Single mutations at the interface between a hibernation factor and a helical minibinder

The target is the ribosome hibernation promoting factor from Candidatus Kinetoplastibacterium, possibly one domain of it. Proteins of this family bind ribosomes and help hold them in an inactive state.

Target sequence: MNLNIIGRNVEITAAMQEYISKKLSNTLLRIEDELYASVAVYIEHKQHNIEINIRHINKTILHCKSSDTNLYDAIDDLSEKVERQLIKLKEKEKEKYF

The site lies on two target helices. One supplies A14, A15, M16, E18, Y19, K22, K23 and N26, with T13 in the loop just before it; the other supplies Y72, D73, D76, D77, E80 and E83. The surface is thus mixed: two tyrosines and a small alanine patch, lysines on one side and a row of acids on the other.

The binder is a minibinder of 86 residues.

Starting design: GSEEEEAKELRAVLFKVLDIVGEEDTKRLSDLIEKAIIVRSKKIKVNAVGLKELLNFLKELREKYPEKAEIIDEAIKLAEKALRRQ

In silico complex, binder last:
Amino acid sequence: MNLNIIGRNVEITAAMQEYISKKLSNTLLRIEDELYASVAVYIEHKQHNIEINIRHINKTILHCKSSDTNLYDAIDDLSEKVERQLIKLKEKEKEKYF
Amino acid sequence: GSEEEEAKELRAVLFKVLDIVGEEDTKRLSDLIEKAIIVRSKKIKVNAVGLKELLNFLKELREKYPEKAEIIDEAIKLAEKALRRQ
Repeated sequence: MNLNIIGRNVEITAAMQEYISKKLSNTLLRIEDELYASVAVYIEHKQHNIEINIRHINKTILHCKSSDTNLYDAIDDLSEKVERQLIKLKEKEKEKYF
Repeated sequence: GSEEEEAKELRAVLFKVLDIVGEEDTKRLSDLIEKAIIVRSKKIKVNAVGLKELLNFLKELREKYPEKAEIIDEAIKLAEKALRRQ
């Protein structure tokens, strides 16, 4: 699993990194090794925002965003969105790509 | 409900504790929070066995981080309250 986490205008604490990695690890473990996930965390309009961009080689296959006044709630919501979108992509594309 | 709101409050304080403990404690605390408080599709549930384990670890952390006891004591108080409802 290839996961990169950055803060745009916030510092990424050890707790943030651990929780983001944990919540995404089960979902991403169902994906083959050639995927790269880029996660960005930032504050905008008094909301914590978290985005993920998942790429296969150089092709974006999924982009999700979540916002909440509480970062950890936004992380939970993002992980559920990613899971749903990956399931849809896997069923749609399994004959053509995997 | 009142039980769900209490669980949300407890979880919020537990993440504040997670932000202040040293790196060597972060993984274990995170694992215990998830065992004690289950969140799925914005529904929140408390697991009594996990909550007892979490409470015991919070008491260990209180001794290890005396300079941060105020937030840890808040987490302990809320965890004990949640356990009484089980």

On its helix 1, R11 forms salt bridges with the target's D73 and D76 and a hydrogen bond to Y19, F15 lies against Y19 and Y72, L18 rests on A15, and D19 hydrogen-bonds to Y72. On helix 2, T26 and K27 sit against E18, D31 pairs with K22 despite having E18 nearby, and E34 covers Y19 and K22. Beyond the helices, R40 forms a salt bridge with E83, and the backbone of S41 hydrogen-bonds to E80.

Structures and outcomes alike are computed: each variant is ranked by how favorably a structure prediction model rates its interface, and nothing here is measured. Whether any of these designs binds in reality is unknown. Each trial alters the running best, which is replaced only when a variant scores above it.

Trial 1 is the mutation D19F on helix 1, where the binder's D19 hydrogen-bonds to the target's Y72. The variant scores far below the starting design, which remains the running best. The model does not place F19 reliably, so no new contacts can be read. A likely reason is that phenylalanine's side chain cannot hydrogen-bond as aspartate's does.

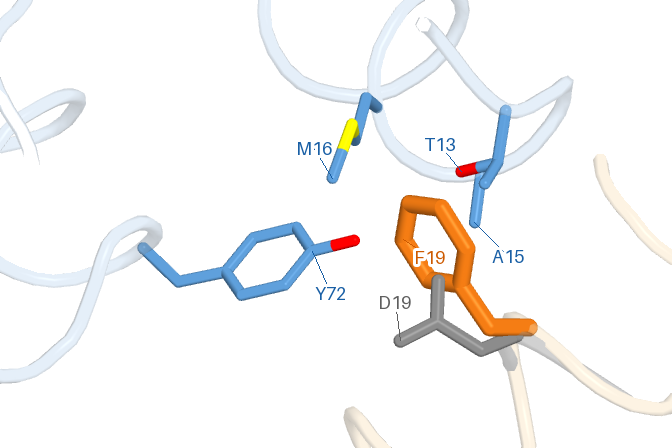
D19F laid onto the earlier design's pose, with the old side chain gray, the new one orange and target residues T13, A15, M16 and Y72 blue. These views use one predicted model apiece and draw its polar contacts as dashes; the text follows the consensus of the predictions, so the two can differ.

Trial 2 turns to the loop after strand 1 with S41G. The contact here is a hydrogen bond from the binder's backbone at S41 to the target's E80. S41G scores below the running best and is set aside. G41 has no dependable position in the model. Since glycine makes a chain more flexible, the loop may hold this backbone contact less firmly.

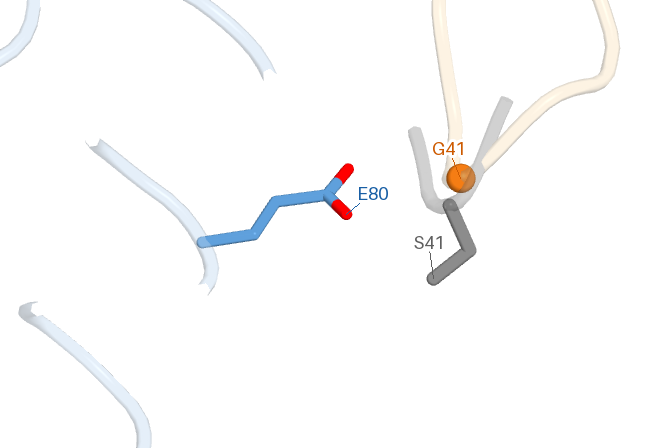
The mutation S41G beside the target's E80.

Trial 3 returns to position 19 with D19E; the aspartate being replaced hydrogen-bonds to Y72. This variant scores above the running best and takes its place, so E19 is carried forward. E19 keeps the bond to Y72, adds one to T13, and rests against T13 and A15. The same charge on a longer side chain probably accounts for the wider reach. Elsewhere, the binder's S30 now sits against E18.

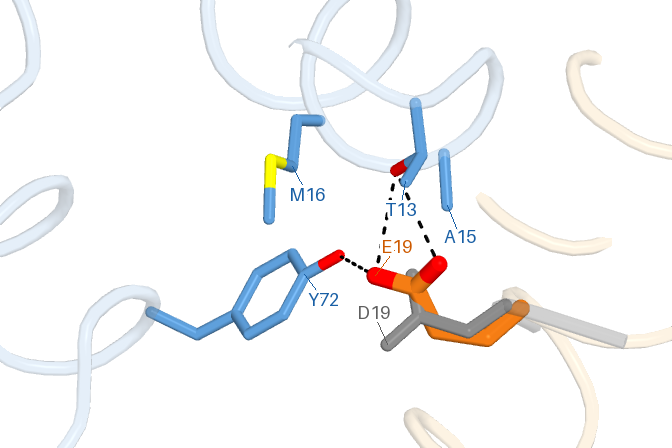
The mutation D19E near target residues T13, A15, M16 and Y72.

Trial 4 is E34F on helix 2. In the running best, E34 lies against the target's K22. The result falls far below the running best, and E34 stays. Yet F34 touches more of the target, lying against Y19, K22 and K23. R11 gains a hydrogen bond to the backbone of Y72 and T26 reaches A15, while E19 loses A15 and S30 loses E18. The likely cost is the loss of a negative charge beside two lysines.

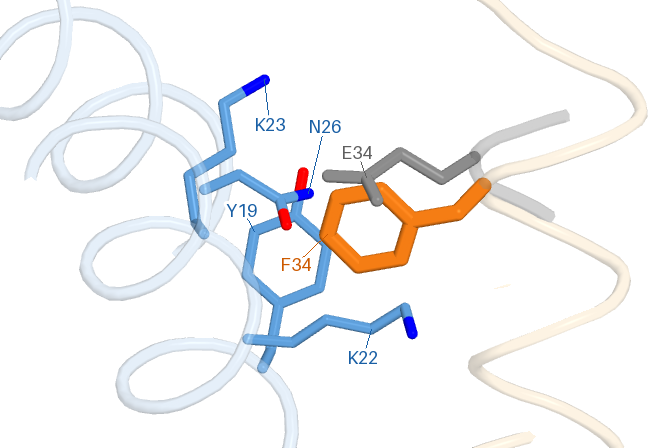
The mutation E34F with target residues Y19, K22, K23 and N26.

Trial 5 makes the small change F15Y in the middle of helix 1, where F15 lies against two target tyrosines, Y19 and Y72. Far below the running best is where this variant scores, and F15 is retained. Y15 is not confidently placed. The two side chains differ only by a hydroxyl group, so this spot probably does not accommodate the added polar group well.

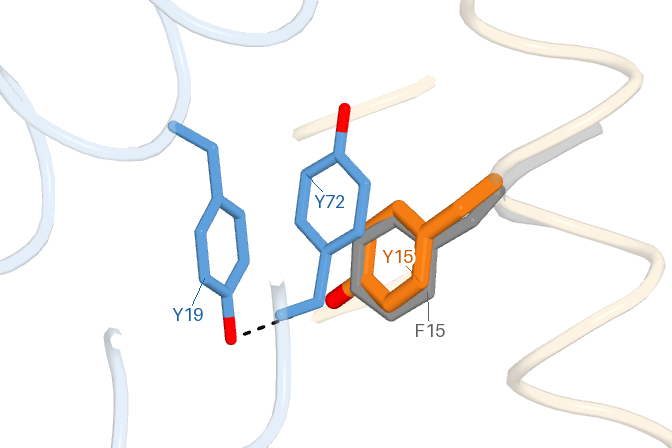
The mutation F15Y between target residues Y19 and Y72.

Trial 6 is S30V on helix 2, replacing a serine that rests against the target's E18. The variant scores above the running best and succeeds it, with V30 now part of the design. V30 touches E18, Y19 and K22, a broader contact that a larger, less polar side chain plausibly explains. Around it, E34 gains a hydrogen bond to Y19 and lies against it, R11 hydrogen-bonds to the backbone of Y72, and K27 is no longer close to the like-charged K22.

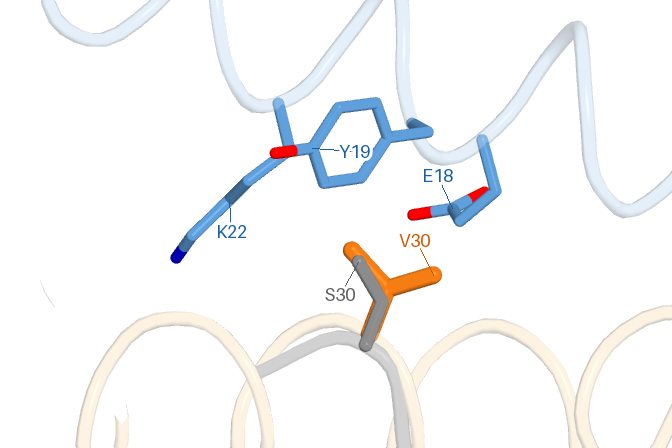
The mutation S30V with target residues E18, Y19 and K22.

Trial 7 is R11K, near the start of helix 1. The arginine forms salt bridges with the target's D73 and D76, and its side chain hydrogen-bonds to the backbone of Y72. R11K scores above the running best, so K11 is carried forward. Both salt bridges remain, but the hydrogen bond to Y72 is gone. Lysine keeps the needed positive charge; why it should do better than arginine is not explained by the contacts.

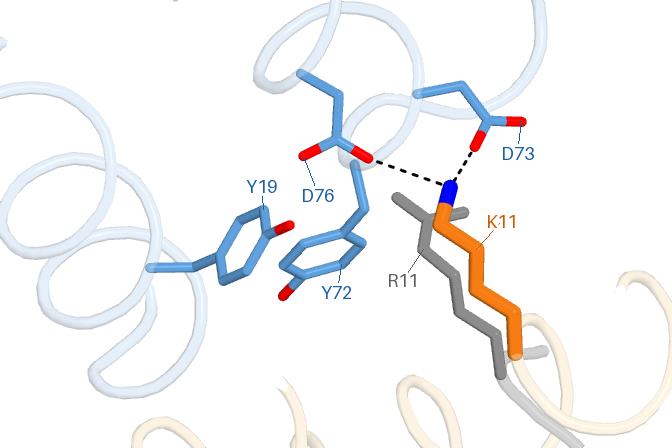
The mutation R11K with target residues Y19, Y72, D73 and D76.

Trial 8 is T26I, early in helix 2, where T26 sits against the target's E18. It scores about level with the running best, which is left unchanged. I26 keeps E18 and also reaches A14 and A15. The larger hydrophobic side chain finds more surface, but the model gives no added credit for it.

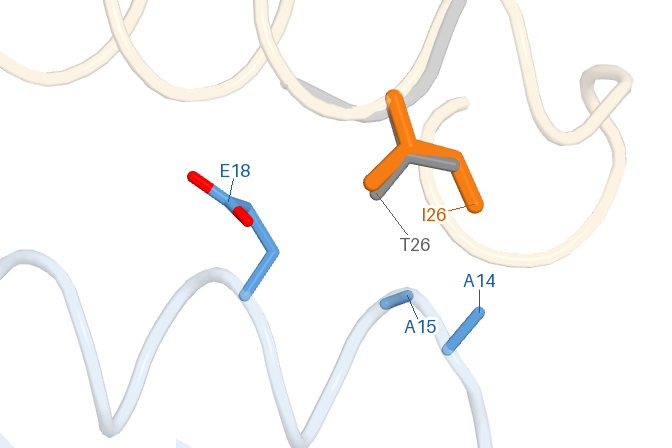
The mutation T26I with target residues A14, A15 and E18.

Trial 9 is I38P in strand 1, at a residue with no steady contact to the target. The variant scores far below the running best and is dropped. P38 makes no steady contact either. K11 gains a hydrogen bond to Y19 but loses its salt bridge with D73, and the backbone of K42 now bonds to E80. Proline lacks the backbone N–H that strands normally use for pairing, so the harm probably comes through the binder's own fold.

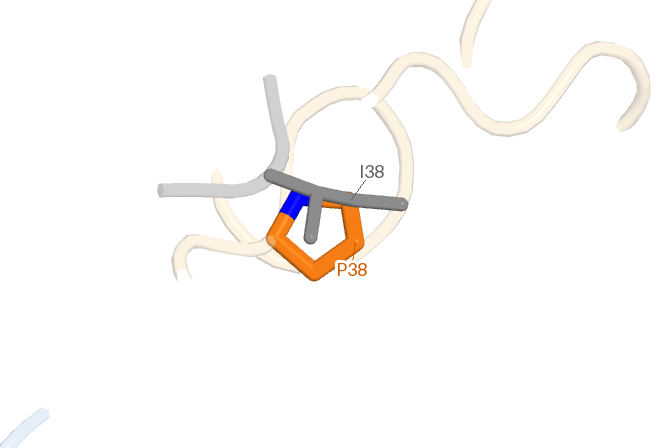
The mutation I38P, with no target residue close enough to be drawn.

Trial 10 is V39I, one residue along the same strand, where V39 lies against the target's D76. This variant scores below the running best, and V39 stays. I39 makes only light contact with Y19, D76 and E80. The extra carbon apparently spreads the contact without making it snug, so size may be the problem.

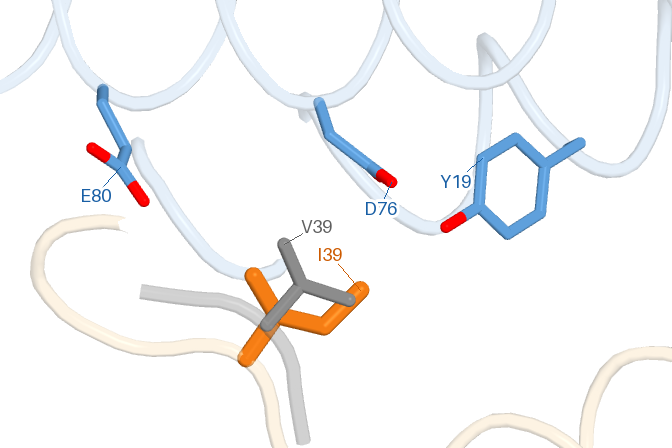
The mutation V39I with target residues Y19, D76 and E80.

Trial 11 is E23Q, at the start of helix 2, where E23 rests on the target's A14. The score is practically the same as the running best's, and E23 is kept. Q23 rests on A14 just as before, while D31 is no longer listed close to E18. Glutamine is nearly the same size but uncharged, which suggests that the charge at this position matters little.

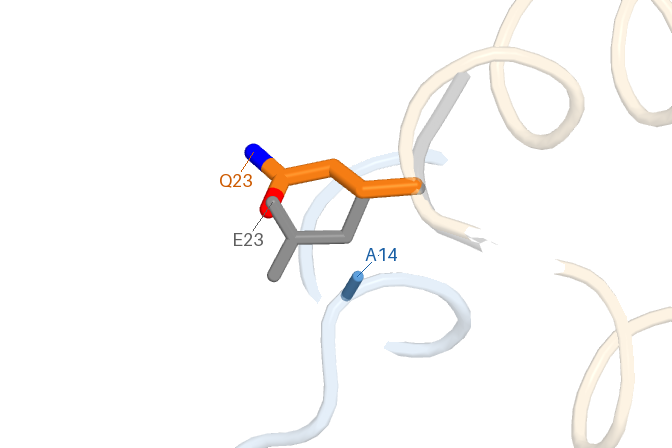
The mutation E23Q beside the target's A14.

Trial 12 is V39T, again at the strand residue that lies against D76. Here the variant matches the running best closely, without displacing it. T39 has only slight contact with D76 and E80. Threonine is close to valine in size and shape, which may be why the change is tolerated even though one side chain is polar and the other is not.

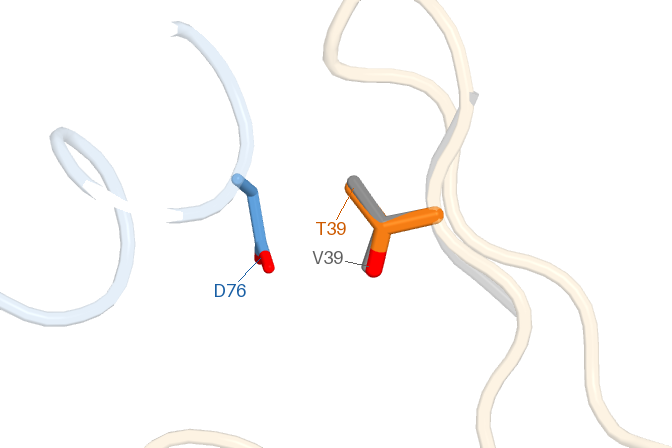
The mutation V39T beside the target's D76.

Trial 13 is K11E, at the helix 1 position whose lysine forms salt bridges with the target's D73 and D76. The variant scores far below the running best, and K11 remains. No reliable placement emerges for E11. The reversed charge would set an acid against two acids, so repulsion in place of attraction is the probable cause.

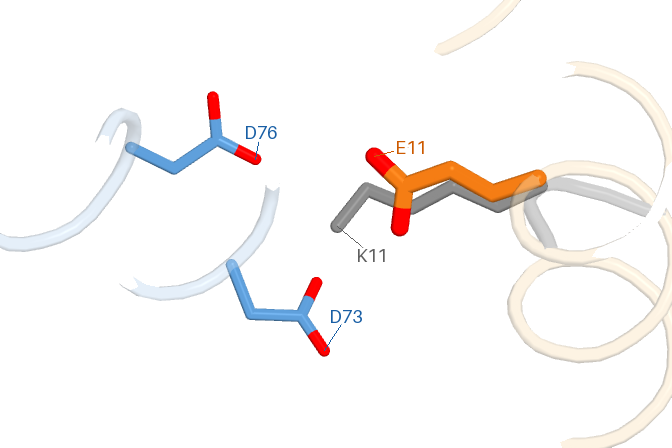
K11E laid onto the earlier design's pose, with target residues D73 and D76.

Trial 14 is T26Q, at the helix 2 threonine that sits against E18. It scores below the running best and is not adopted. Q26 lies against A14 and A15 but no longer against E18. Other contacts go too: E34 with K22, V39 with D76, and the closeness of D31 to E18. A long polar side chain is probably a poor match for the alanines.

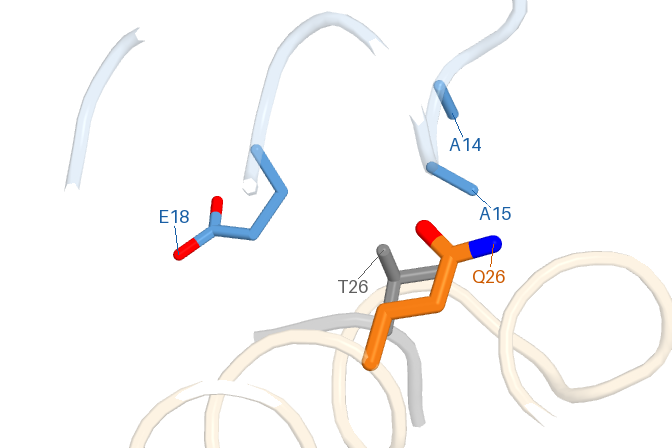
The mutation T26Q with target residues A14, A15 and E18.

Trial 15 is S41I, in the loop whose backbone hydrogen-bonds to the target's E80. The outcome is far below the running best, so S41 is retained. The backbone bond to E80 survives, yet E19, on helix 1, loses its hydrogen bond to T13 and its contact with A15. A bulky hydrophobic side chain may suit this loop badly, though the contacts at position 41 itself do not show why.

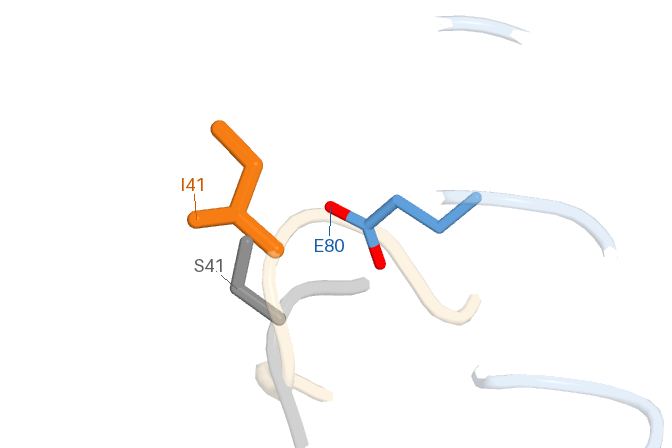
The mutation S41I beside the target's E80.

Trial 16 is E19F, replacing the glutamate that hydrogen-bonds to T13 and Y72 and rests against T13 and A15. The variant scores far below the running best, and E19 stays. The model settles on no clear position for F19. As with D19F, the likely loss is the side chain's hydrogen bonding, which an aromatic ring of carbon and hydrogen cannot replace.

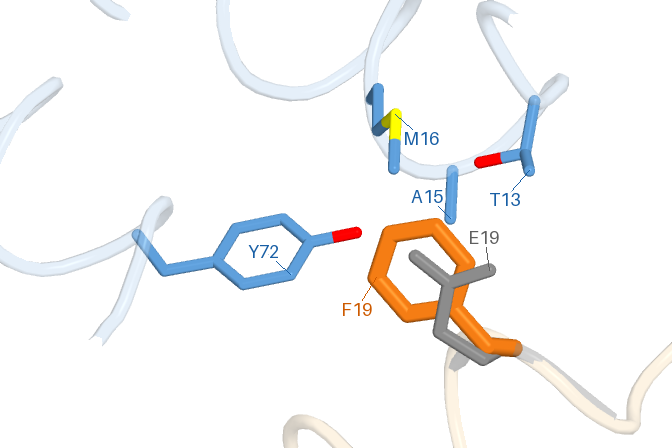
E19F laid onto the earlier design's pose, with target residues T13, A15, M16 and Y72.

Trial 17 is F15D, at the aromatic residue lying against Y19 and Y72. It scores far below the running best, which keeps F15. D15 cannot be placed with confidence. A small, charged side chain offers little to two aromatic neighbors, and that is probably what costs the variant its score.

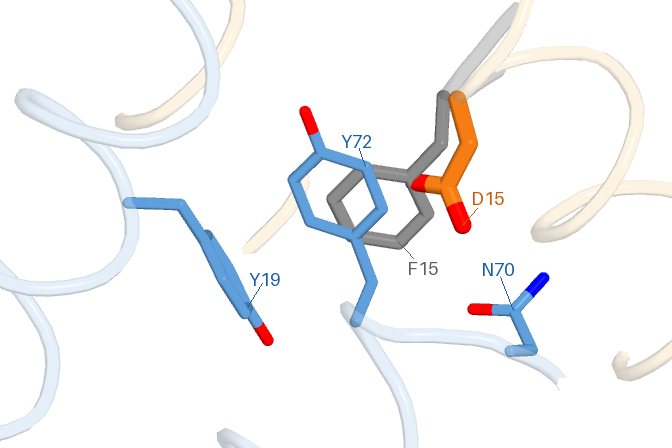
F15D laid onto the earlier design's pose, with target residues Y19, N70 and Y72.

Trial 18 is K27L on helix 2, where K27 lies along the target's E18. The variant scores below the running best, and K27 is kept. L27 only grazes E18, and D31 is no longer listed near that same acid. Leucine is uncharged, so it probably gives up a favorable attraction to E18.

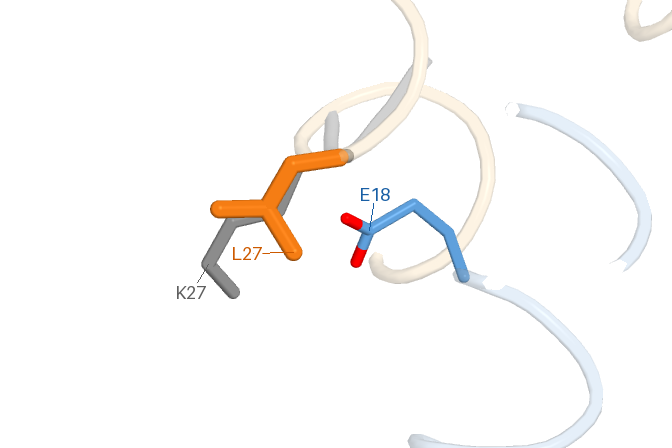
The mutation K27L beside the target's E18.

The overall best is therefore the starting design with R11K/D19E/S30V, and it scores far above the start.

Final design: GSEEEEAKELKAVLFKVLEIVGEEDTKRLVDLIEKAIIVRSKKIKVNAVGLKELLNFLKELREKYPEKAEIIDEAIKLAEKALRRQ

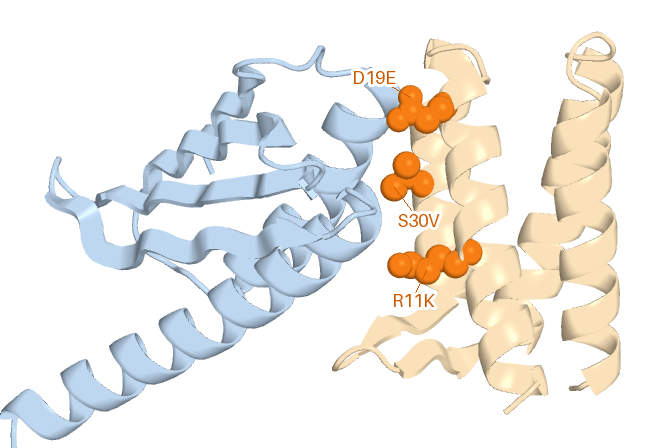
The whole final complex, with the target pale blue, the binder pale orange and the side chains that differ from the start shown as orange spheres.

What this target wants from a binder, as far as the predictions go, is a close match to its mixed surface. Helix 1 carries much of the interface. Position 11 favors a positive charge facing D73 and D76, with lysine ahead of arginine and glutamate strongly disfavored. Position 15 favors phenylalanine between Y19 and Y72; even tyrosine costs a great deal. Position 19 favors an acid that can hydrogen-bond, and glutamate, which reaches both T13 and Y72, does better than aspartate, while phenylalanine fails in both backgrounds.

On helix 2, position 30 favors valine over serine, in contact with E18, Y19 and K22. Position 34 favors glutamate near K22 and K23, and position 27 favors lysine beside E18. Position 26 accepts threonine or isoleucine but not glutamine, and position 23 accepts glutamate or glutamine. In strand 1, position 39 takes valine or threonine, whereas isoleucine is worse. The loop serine at 41 is preferred to both glycine and isoleucine, although its recorded contact is made by the backbone.

The predictions advise against trading a well-placed charge for a hydrophobic side chain, setting acids against the target's acids, and putting proline in the strand. They also show that more contact does not ensure a better score, as E34F and T26I illustrate. L18, D31 and R40 also touch the target, at A15, K22 and E83, but no mutation tests them, so their importance remains open.